# Fitting a Minibinder to a Bacterial Repressor

The surface covered by this binder lies on a repressor from Gammaproteobacteria, where strands bearing several nonpolar side chains are bordered by loops containing arginines.

Target sequence: MEATDCSFLAPYALQVLGNEMEPEFPDRCIIIIDPTAQYNDGAYVFIEVEGVRWFRQYRDVGGRKWLKATNSLYPDIELNGYEYRILGIIIQRNIRRQIKHYSIST

Starting binder, 85 residues: KKKYKKKYVKLNVDELSEEEMIEKLNELLDELKEDEELVVELEGEDKDDIKFGLIEYFVEEGRNFNILLDASEDGNPLMIFRKKQ

Computed backbone of the complex, before any changes:
Amino acid sequence: MEATDCSFLAPYALQVLGNEMEPEFPDRCIIIIDPTAQYNDGAYVFIEVEGVRWFRQYRDVGGRKWLKATNSLYPDIELNGYEYRILGIIIQRNIRRQIKHYSIST
Amino acid sequence: KKKYKKKYVKLNVDELSEEEMIEKLNELLDELKEDEELVVELEGEDKDDIKFGLIEYFVEEGRNFNILLDASEDGNPLMIFRKKQ
């Protein structure tokens, strides 16, 4: 996945590269990232962990925090004990103009 | 915080084909300087659908630009092109 400057104050577009988030986010689909949105359990996030950038689903289960790939071939990553920073949340997926919106449920 | 000089274009999606819009935007992007941003406002019936097609095209084309998204005061989509640093 191509990294972008996370100092943006507005939503921005990236292309997903690879199969880690299939089937929900297919290789080469377009995502819109909101760098100012609040996040909670279940949000899809662009995140930096120990200097490496990831696109994953954020999970907070009883205070234990995890990164999950939607492709089950990839392992969960527990965030406790690592330095991390959520760069933004995914608010939209575009696959050949077929649009899905993502919002935070409380 | 970097300030950009704004170059502005409004495109009516009912008056231009998608190909014509891409050609016009490429011309403007070729001339865009490091301290400038191109602000593209879309108006017309299918403006949101065209926006998604243009985003897909320019992201996949791999030109050296970031694409930010906003809306005008009239609620029309804005695409903001800035050179990658």
């Amino acid at each position: 996945m191509e990294a972008t400057d996370c100092s943006f104050l507005a939503p921005y577009a990236l292309q997903v590269l690879g199969n880690e988030m299939e089937p929900e986010f297919p290789d080469r689909c377009i995502i819109i990232i909101d760098p100012t949105a609040q996040y909670n359990d279940g949000a899809y996030v662009f995140i930096e962990v120990e200097g490496v950038r990831w696109f994953r689903q954020y999970r907070d289960v009883g205070g234990r925090k995890w990164l999950k790939a939607t492709n089950s071939l990839y392992p969960d990553i527990e965030l406790n004990g690592y330095e991390y920073r959520i760069l933004g949340i995914i608010i939209q997926r575009n696959i050949r103009r077929q649009i899905k919106h993502y919002s935070i449920s409380t | 915080k970097k300030k950009y000089k704004k170059k502005y274009v409004k495109l009516n999606v009912d008056e231009l084909s998608e190909e014509e819009m891409i050609e016009k935007l490429n011309e403007l992007l070729d001339e865009l300087k490091e301290d400038e941003e191109l602000v593209v406002e879309l108006e017309g019936e299918d403006k949101d659908d065209i926006k998604f097609g243009l985003i897909e095209y320019f992201v996949e084309e791999g030109r050296n630009f970031n694409i930010l998204l906003d809306a005008s005061e009239d609620g029309n989509p804005l695409m903001i092109f800035r050179k990658k640093q």

Every structure and outcome here was computed, and none was measured. Each mutant was built from the best binder so far, called the reference, and compared with it. All mutations were in the binder.

## 1. Positions 55, 59 and 84

The first mutant had valine in place of Ile55 and serine in place of Val59, both in helix 2, and leucine in place of loop residue Lys84. Its predicted binding was greatly impaired, and it could not be placed reliably on the target. Ile55 had grazed the target's Ala13 and Ile30, Val59 had rested against Gln15 and Ile30, and Lys84 had paired with Glu2. Lost nonpolar bulk or lost charge could have been responsible.

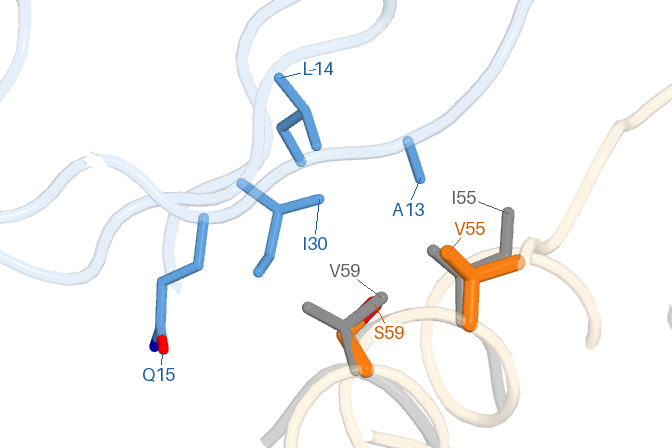
Serine 59 and valine 55, overlaid on the earlier pose near target Ala13, Leu14, Gln15 and Ile30, with old side chains gray, new ones orange and target residues blue. These views use one predicted model apiece and draw its polar contacts as dashes; the text counts only contacts that most of the models share.

## 2. Positions 56, 60 and 69

Glutamine in place of Glu56 and arginine in place of Glu60 (helix 2), with phenylalanine in place of Leu69 (strand 3), sharply weakened predicted binding. No dependable pose emerged. Glu56 had lain against the target's Arg96, Glu60 near Gln15 and Arg28, and Leu69 against Ile32. Removing acids near arginines may have hurt, as may the bulkier ring.

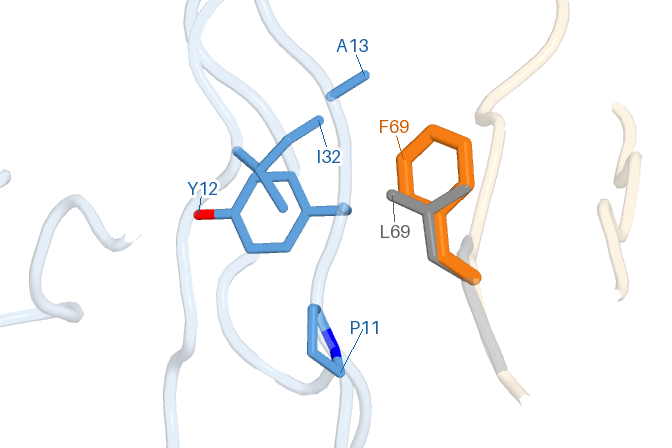
Phenylalanine 69, overlaid on the earlier pose near target Pro11, Tyr12, Ala13 and Ile32.

## 3. Position 52

With tryptophan in place of Phe52 in helix 2, binding was expected to be stronger than the reference's. Phenylalanine had leaned on the target's Gln92 and Ile99. Tryptophan also reached Ile32 and Asn94, suggesting that its larger ring filled the site better. Its backbone hydrogen bond to Asn94 disappeared, while the backbone of binder Asp49 gained one to target Arg97. This mutant became the reference.

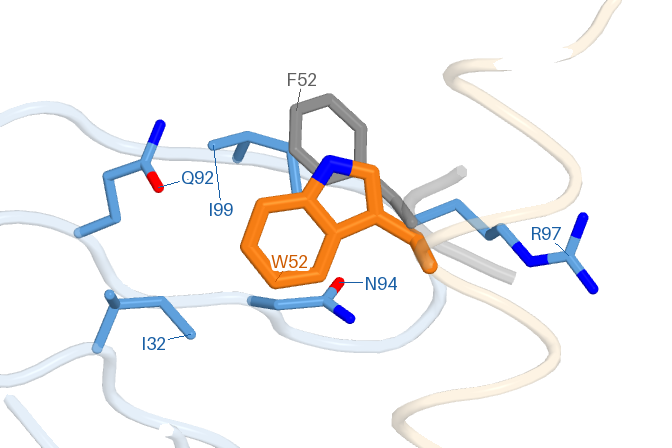
Tryptophan in place of Phe52, with target Ile32, Gln92, Asn94, Arg97 and Ile99.

## 4. Position 69

The mutant with methionine in place of Leu69 in strand 3 had impaired predicted binding. It kept the backbone hydrogen bond to the target's Pro11 and the contact with Ile32, and spread across Pro11, Tyr12 and Ala13. However, binder Asp49 lost its backbone bond to Arg97. The flexible methionine may have seated the binder less well despite touching more surface.

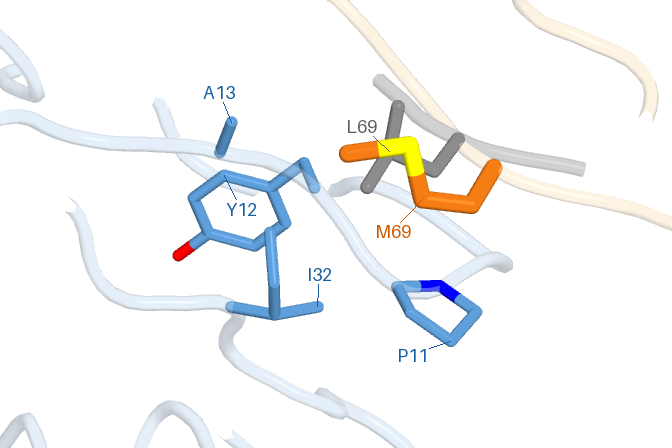
Methionine in place of Leu69, with target Pro11, Tyr12, Ala13 and Ile32.

## 5. Position 68

Alanine in place of Leu68, also in strand 3, weakened modelled binding. Both side chains only skimmed the target's Ala10, Pro11 and Tyr12, so the contacts did not explain the loss.

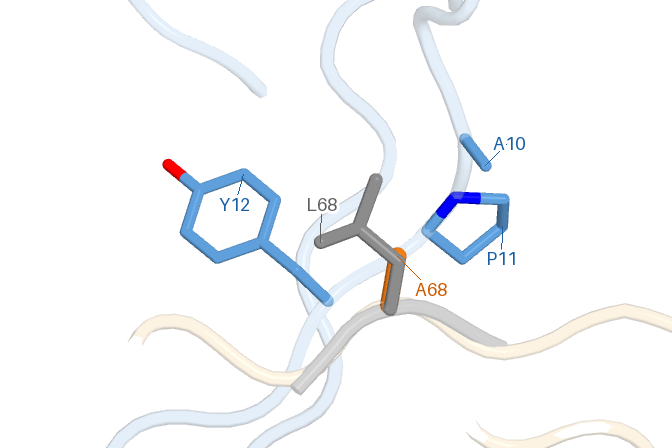
Alanine in place of Leu68, with target Ala10, Pro11 and Tyr12.

## 6. Positions 18, 49 and 56

For aspartate in place of Glu18 (helix 1), with asparagine in place of Asp49 and glutamine in place of Glu56 (helix 2), expected binding was far weaker than the reference's. The binder's position became uncertain. In the reference, these acids all formed salt bridges with the target's Arg97, and Glu56 also hydrogen-bonded to Asn94 and the Arg97 backbone. Shortening or neutralizing them together probably left the arginine poorly matched.

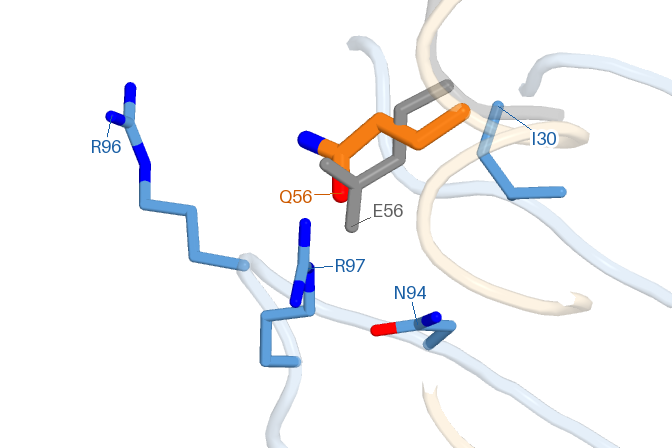
Glutamine in place of Glu56, with target Ile30, Asn94, Arg96 and Arg97.

## 7. Positions 1, 18 and 56

This mutant had leucine in place of the terminal Lys1, tyrosine in place of Glu18 and aspartate in place of Glu56. Predicted binding was severely impaired. Position 1 lost a marginal contact with the target's Ala3. Tyr18 merely brushed Arg97, and the shorter Asp56 held only Asn94. Both salt bridges were gone, along with binder Asp49's backbone bond, again pointing to Arg97.

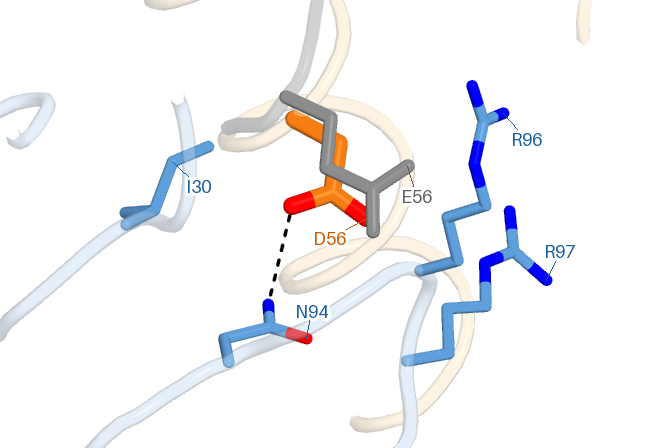
Aspartate in place of Glu56, with target Ile30, Asn94, Arg96 and Arg97.

## 8. Positions 54, 59 and 66

Isoleucine in place of Leu54 and phenylalanine in place of Val59 (helix 2), with aspartate in place of Asn66 (strand 3), strengthened predicted binding. Phe59 retained valine's contacts with the target's Gln15 and Ile30 and extended to Ala13 and Leu14. Binder Ile55 and Glu56 also settled against Ile30. Asp66 newly met the target's Phe8, while position 54 stayed clear of the interface. The ring's broader coverage was a plausible cause, though no mutation was tested alone. This mutant became the reference.

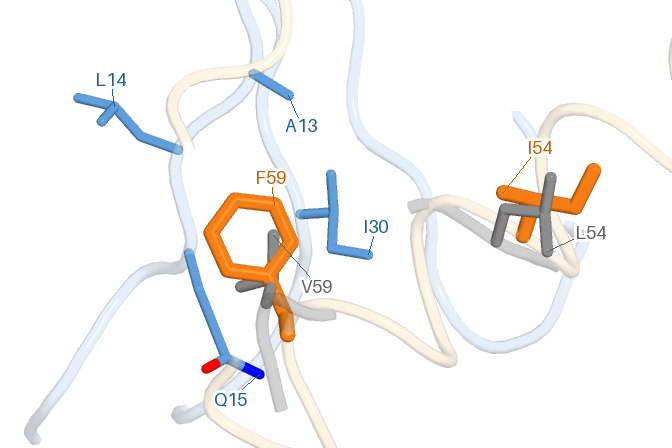
Phenylalanine in place of Val59 and isoleucine in place of Leu54, with target Ala13, Leu14, Gln15 and Ile30.

## 9. Position 34

With aspartate in place of loop residue Glu34, expected binding was on par with the reference's. Neither acid engaged the target, and the mutation was not kept.

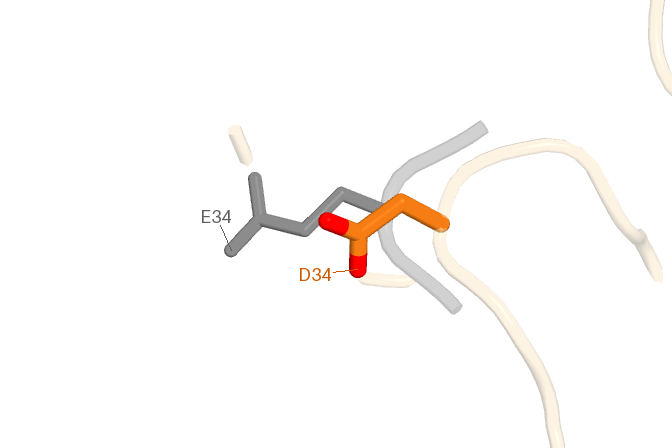
Aspartate in place of Glu34, with no target residue close enough to draw.

## 10. Position 79

The mutant with valine in place of Met79 in strand 4 was essentially unchanged in predicted binding. Neither residue made lasting contact with the target. Binder Ile67 gained side-chain contact with target Ala13, but the reference stood.

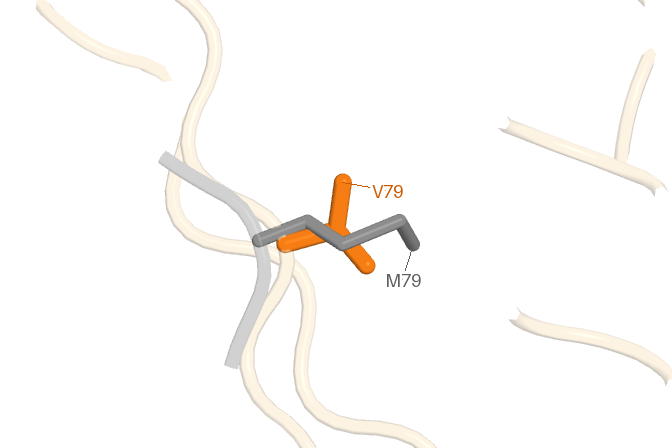
Valine in place of Met79, with no target residue close enough to draw.

## 11. Positions 49, 56 and 68

Asparagine in place of Asp49, aspartate in place of Glu56 and methionine in place of Leu68 left modelled binding about where it was. Asn49 kept the backbone bond to the target's Arg97, Asp56 still bonded to Asn94, and Met68 lay against Phe8 as leucine had. Yet positions 49 and 56 both lost their salt bridges to Arg97, so these were evidently dispensable here. Unlike mutants 6 and 7, this one retained Glu18 and carried the mutations from mutant 8, either of which might account for its tolerance. It was not adopted.

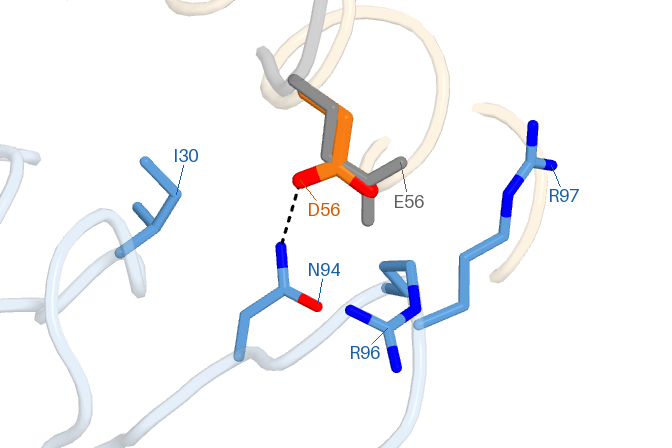
Aspartate in place of Glu56, with target Ile30, Asn94, Arg96 and Arg97.

## 12. Position 50

For valine in place of Ile50, expected binding roughly matched the reference's. Although in helix 2, neither side chain engaged the target, and isoleucine stayed.

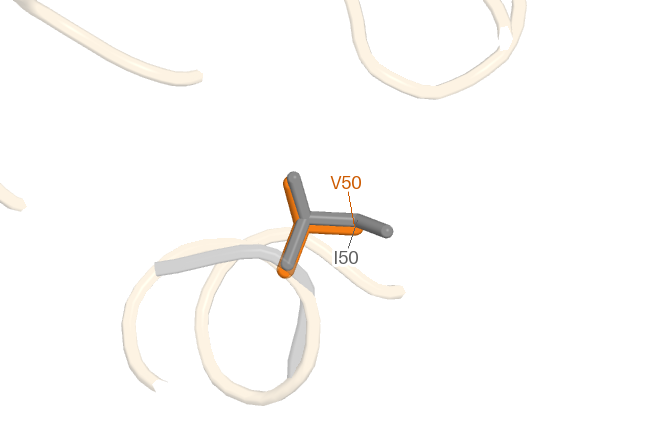
Valine in place of Ile50, with no target residue close enough to draw.

## 13. Position 26

The mutant with lysine in place of Asn26 in helix 1 showed little change in predicted binding. The position lay off the interface. Elsewhere, binder Glu60 gained a salt bridge to target Arg28, while binder Ile55 and Glu56 slipped off Ile30. The reference was retained.

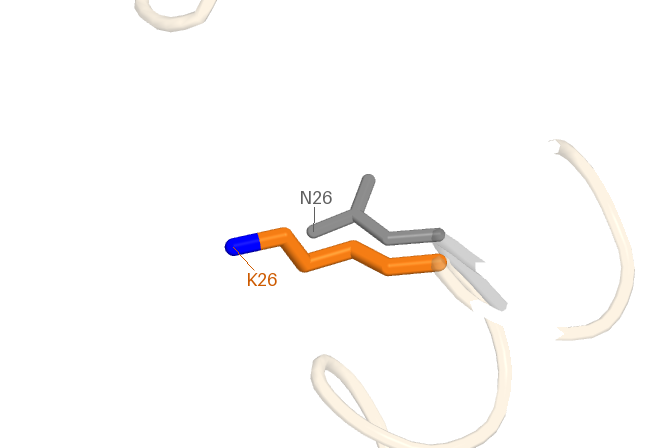
Lysine in place of Asn26, with no target residue close enough to draw.

## 14. Position 52

Serine in place of Trp52 greatly weakened predicted binding. The small polar side chain abandoned the target's Ile32 and Gln92 and scarcely reached Asn94, Arg97 and Ile99. Binder Glu56 shifted toward Arg96 and lost its Arg97 salt bridge, and both it and Ile55 left Ile30. The order of tryptophan, phenylalanine and serine suggested that this site rewarded a large ring.

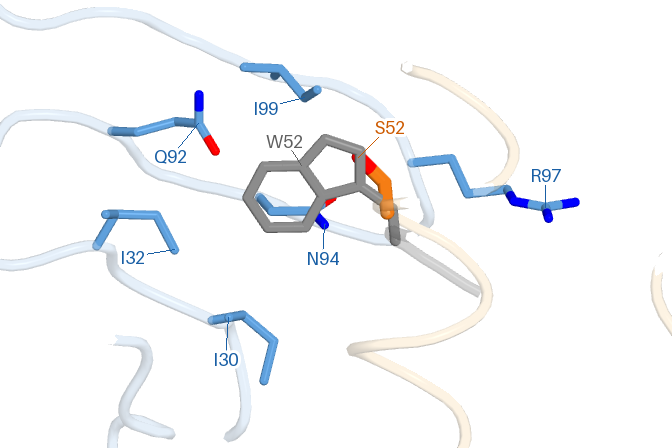
Serine in place of Trp52, with target Ile30, Ile32, Gln92, Asn94, Arg97 and Ile99.

## 15. Position 11

With phenylalanine in place of Leu11 in strand 1, expected binding was level with the reference's. The ring found no target surface to cover and was not kept.

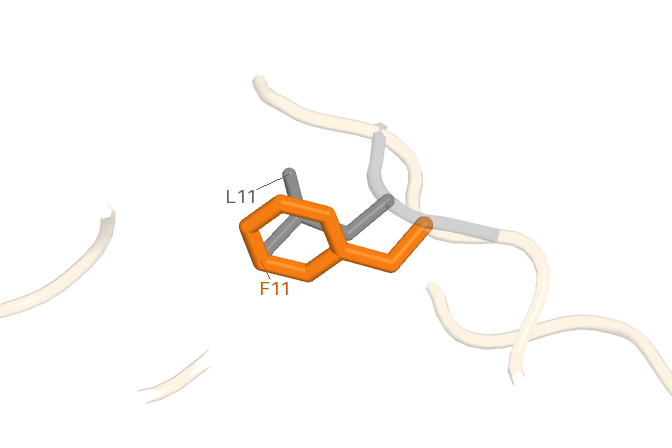
Phenylalanine in place of Leu11, with no target residue close enough to draw.

## 16. Position 56

The mutant with glutamine in place of Glu56, this time alone, had impaired predicted binding. Glutamate had touched the target's Ile30 and bonded to Asn94 and Arg97, whereas glutamine only grazed Arg96. Binder Asp49 also lost its backbone bond, and Ile55 left Ile30. Since glutamine is similar in size and aspartate was tolerated in mutant 11, negative charge probably mattered more than length.

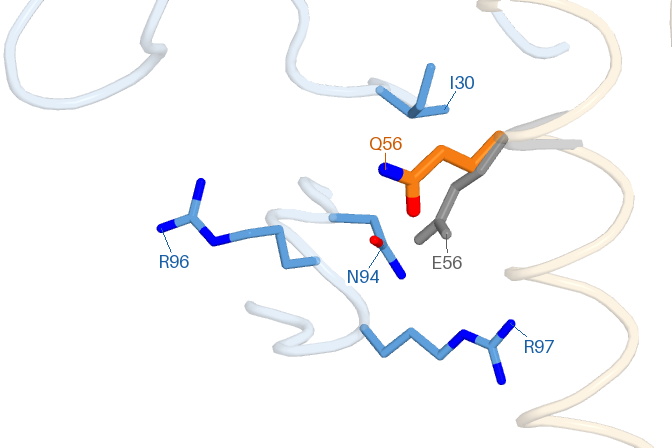
Glutamine in place of Glu56, with target Ile30, Asn94, Arg96 and Arg97.

## What the target wants from a binder

The best design was mutant 8, which combined Trp52, Ile54, Phe59 and Asp66. It had a confidently modelled interface and far better predicted binding than the starting binder.

Final sequence: KKKYKKKYVKLNVDELSEEEMIEKLNELLDELKEDEELVVELEGEDKDDIKWGIIEYFFEEGRNFDILLDASEDGNPLMIFRKKQ

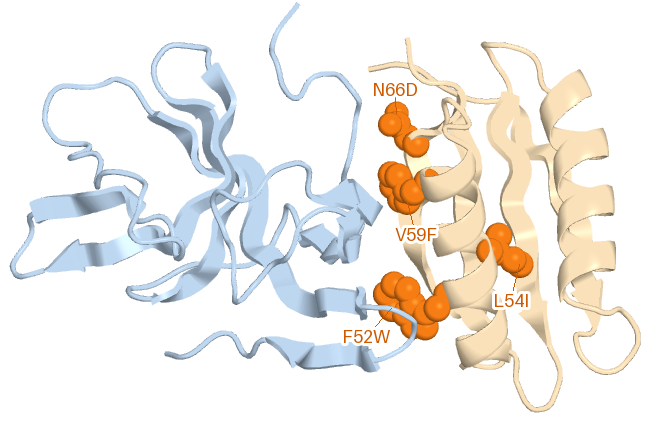
The final complex, with the target pale blue, the binder pale orange and side chains that differ from the start as orange spheres.

The predictions favored large aromatic side chains on helix 2. Tryptophan at 52, against the target's Ile32, Gln92, Asn94 and Ile99, had the clearest support. Phenylalanine at 59, covering target Ala13 to Gln15 and Ile30 with Ile55 alongside, gained only in combination.

They also favored acids around the target's Arg97, supplied by Glu18, Asp49 and Glu56. Position 56 appeared to need its charge, while asparagine at 49 was tolerated in one combination. Along strand 3, the backbones of Ile67 and Leu69 paired with target Ala13 and Pro11, with leucine preferred at 69 and leucine or methionine acceptable at 68.

The models argued against serine at 52, alanine at 68, methionine at 69, glutamine at 56, and changing Glu18 and Glu56 together. Single mutations away from the interface made little predicted difference.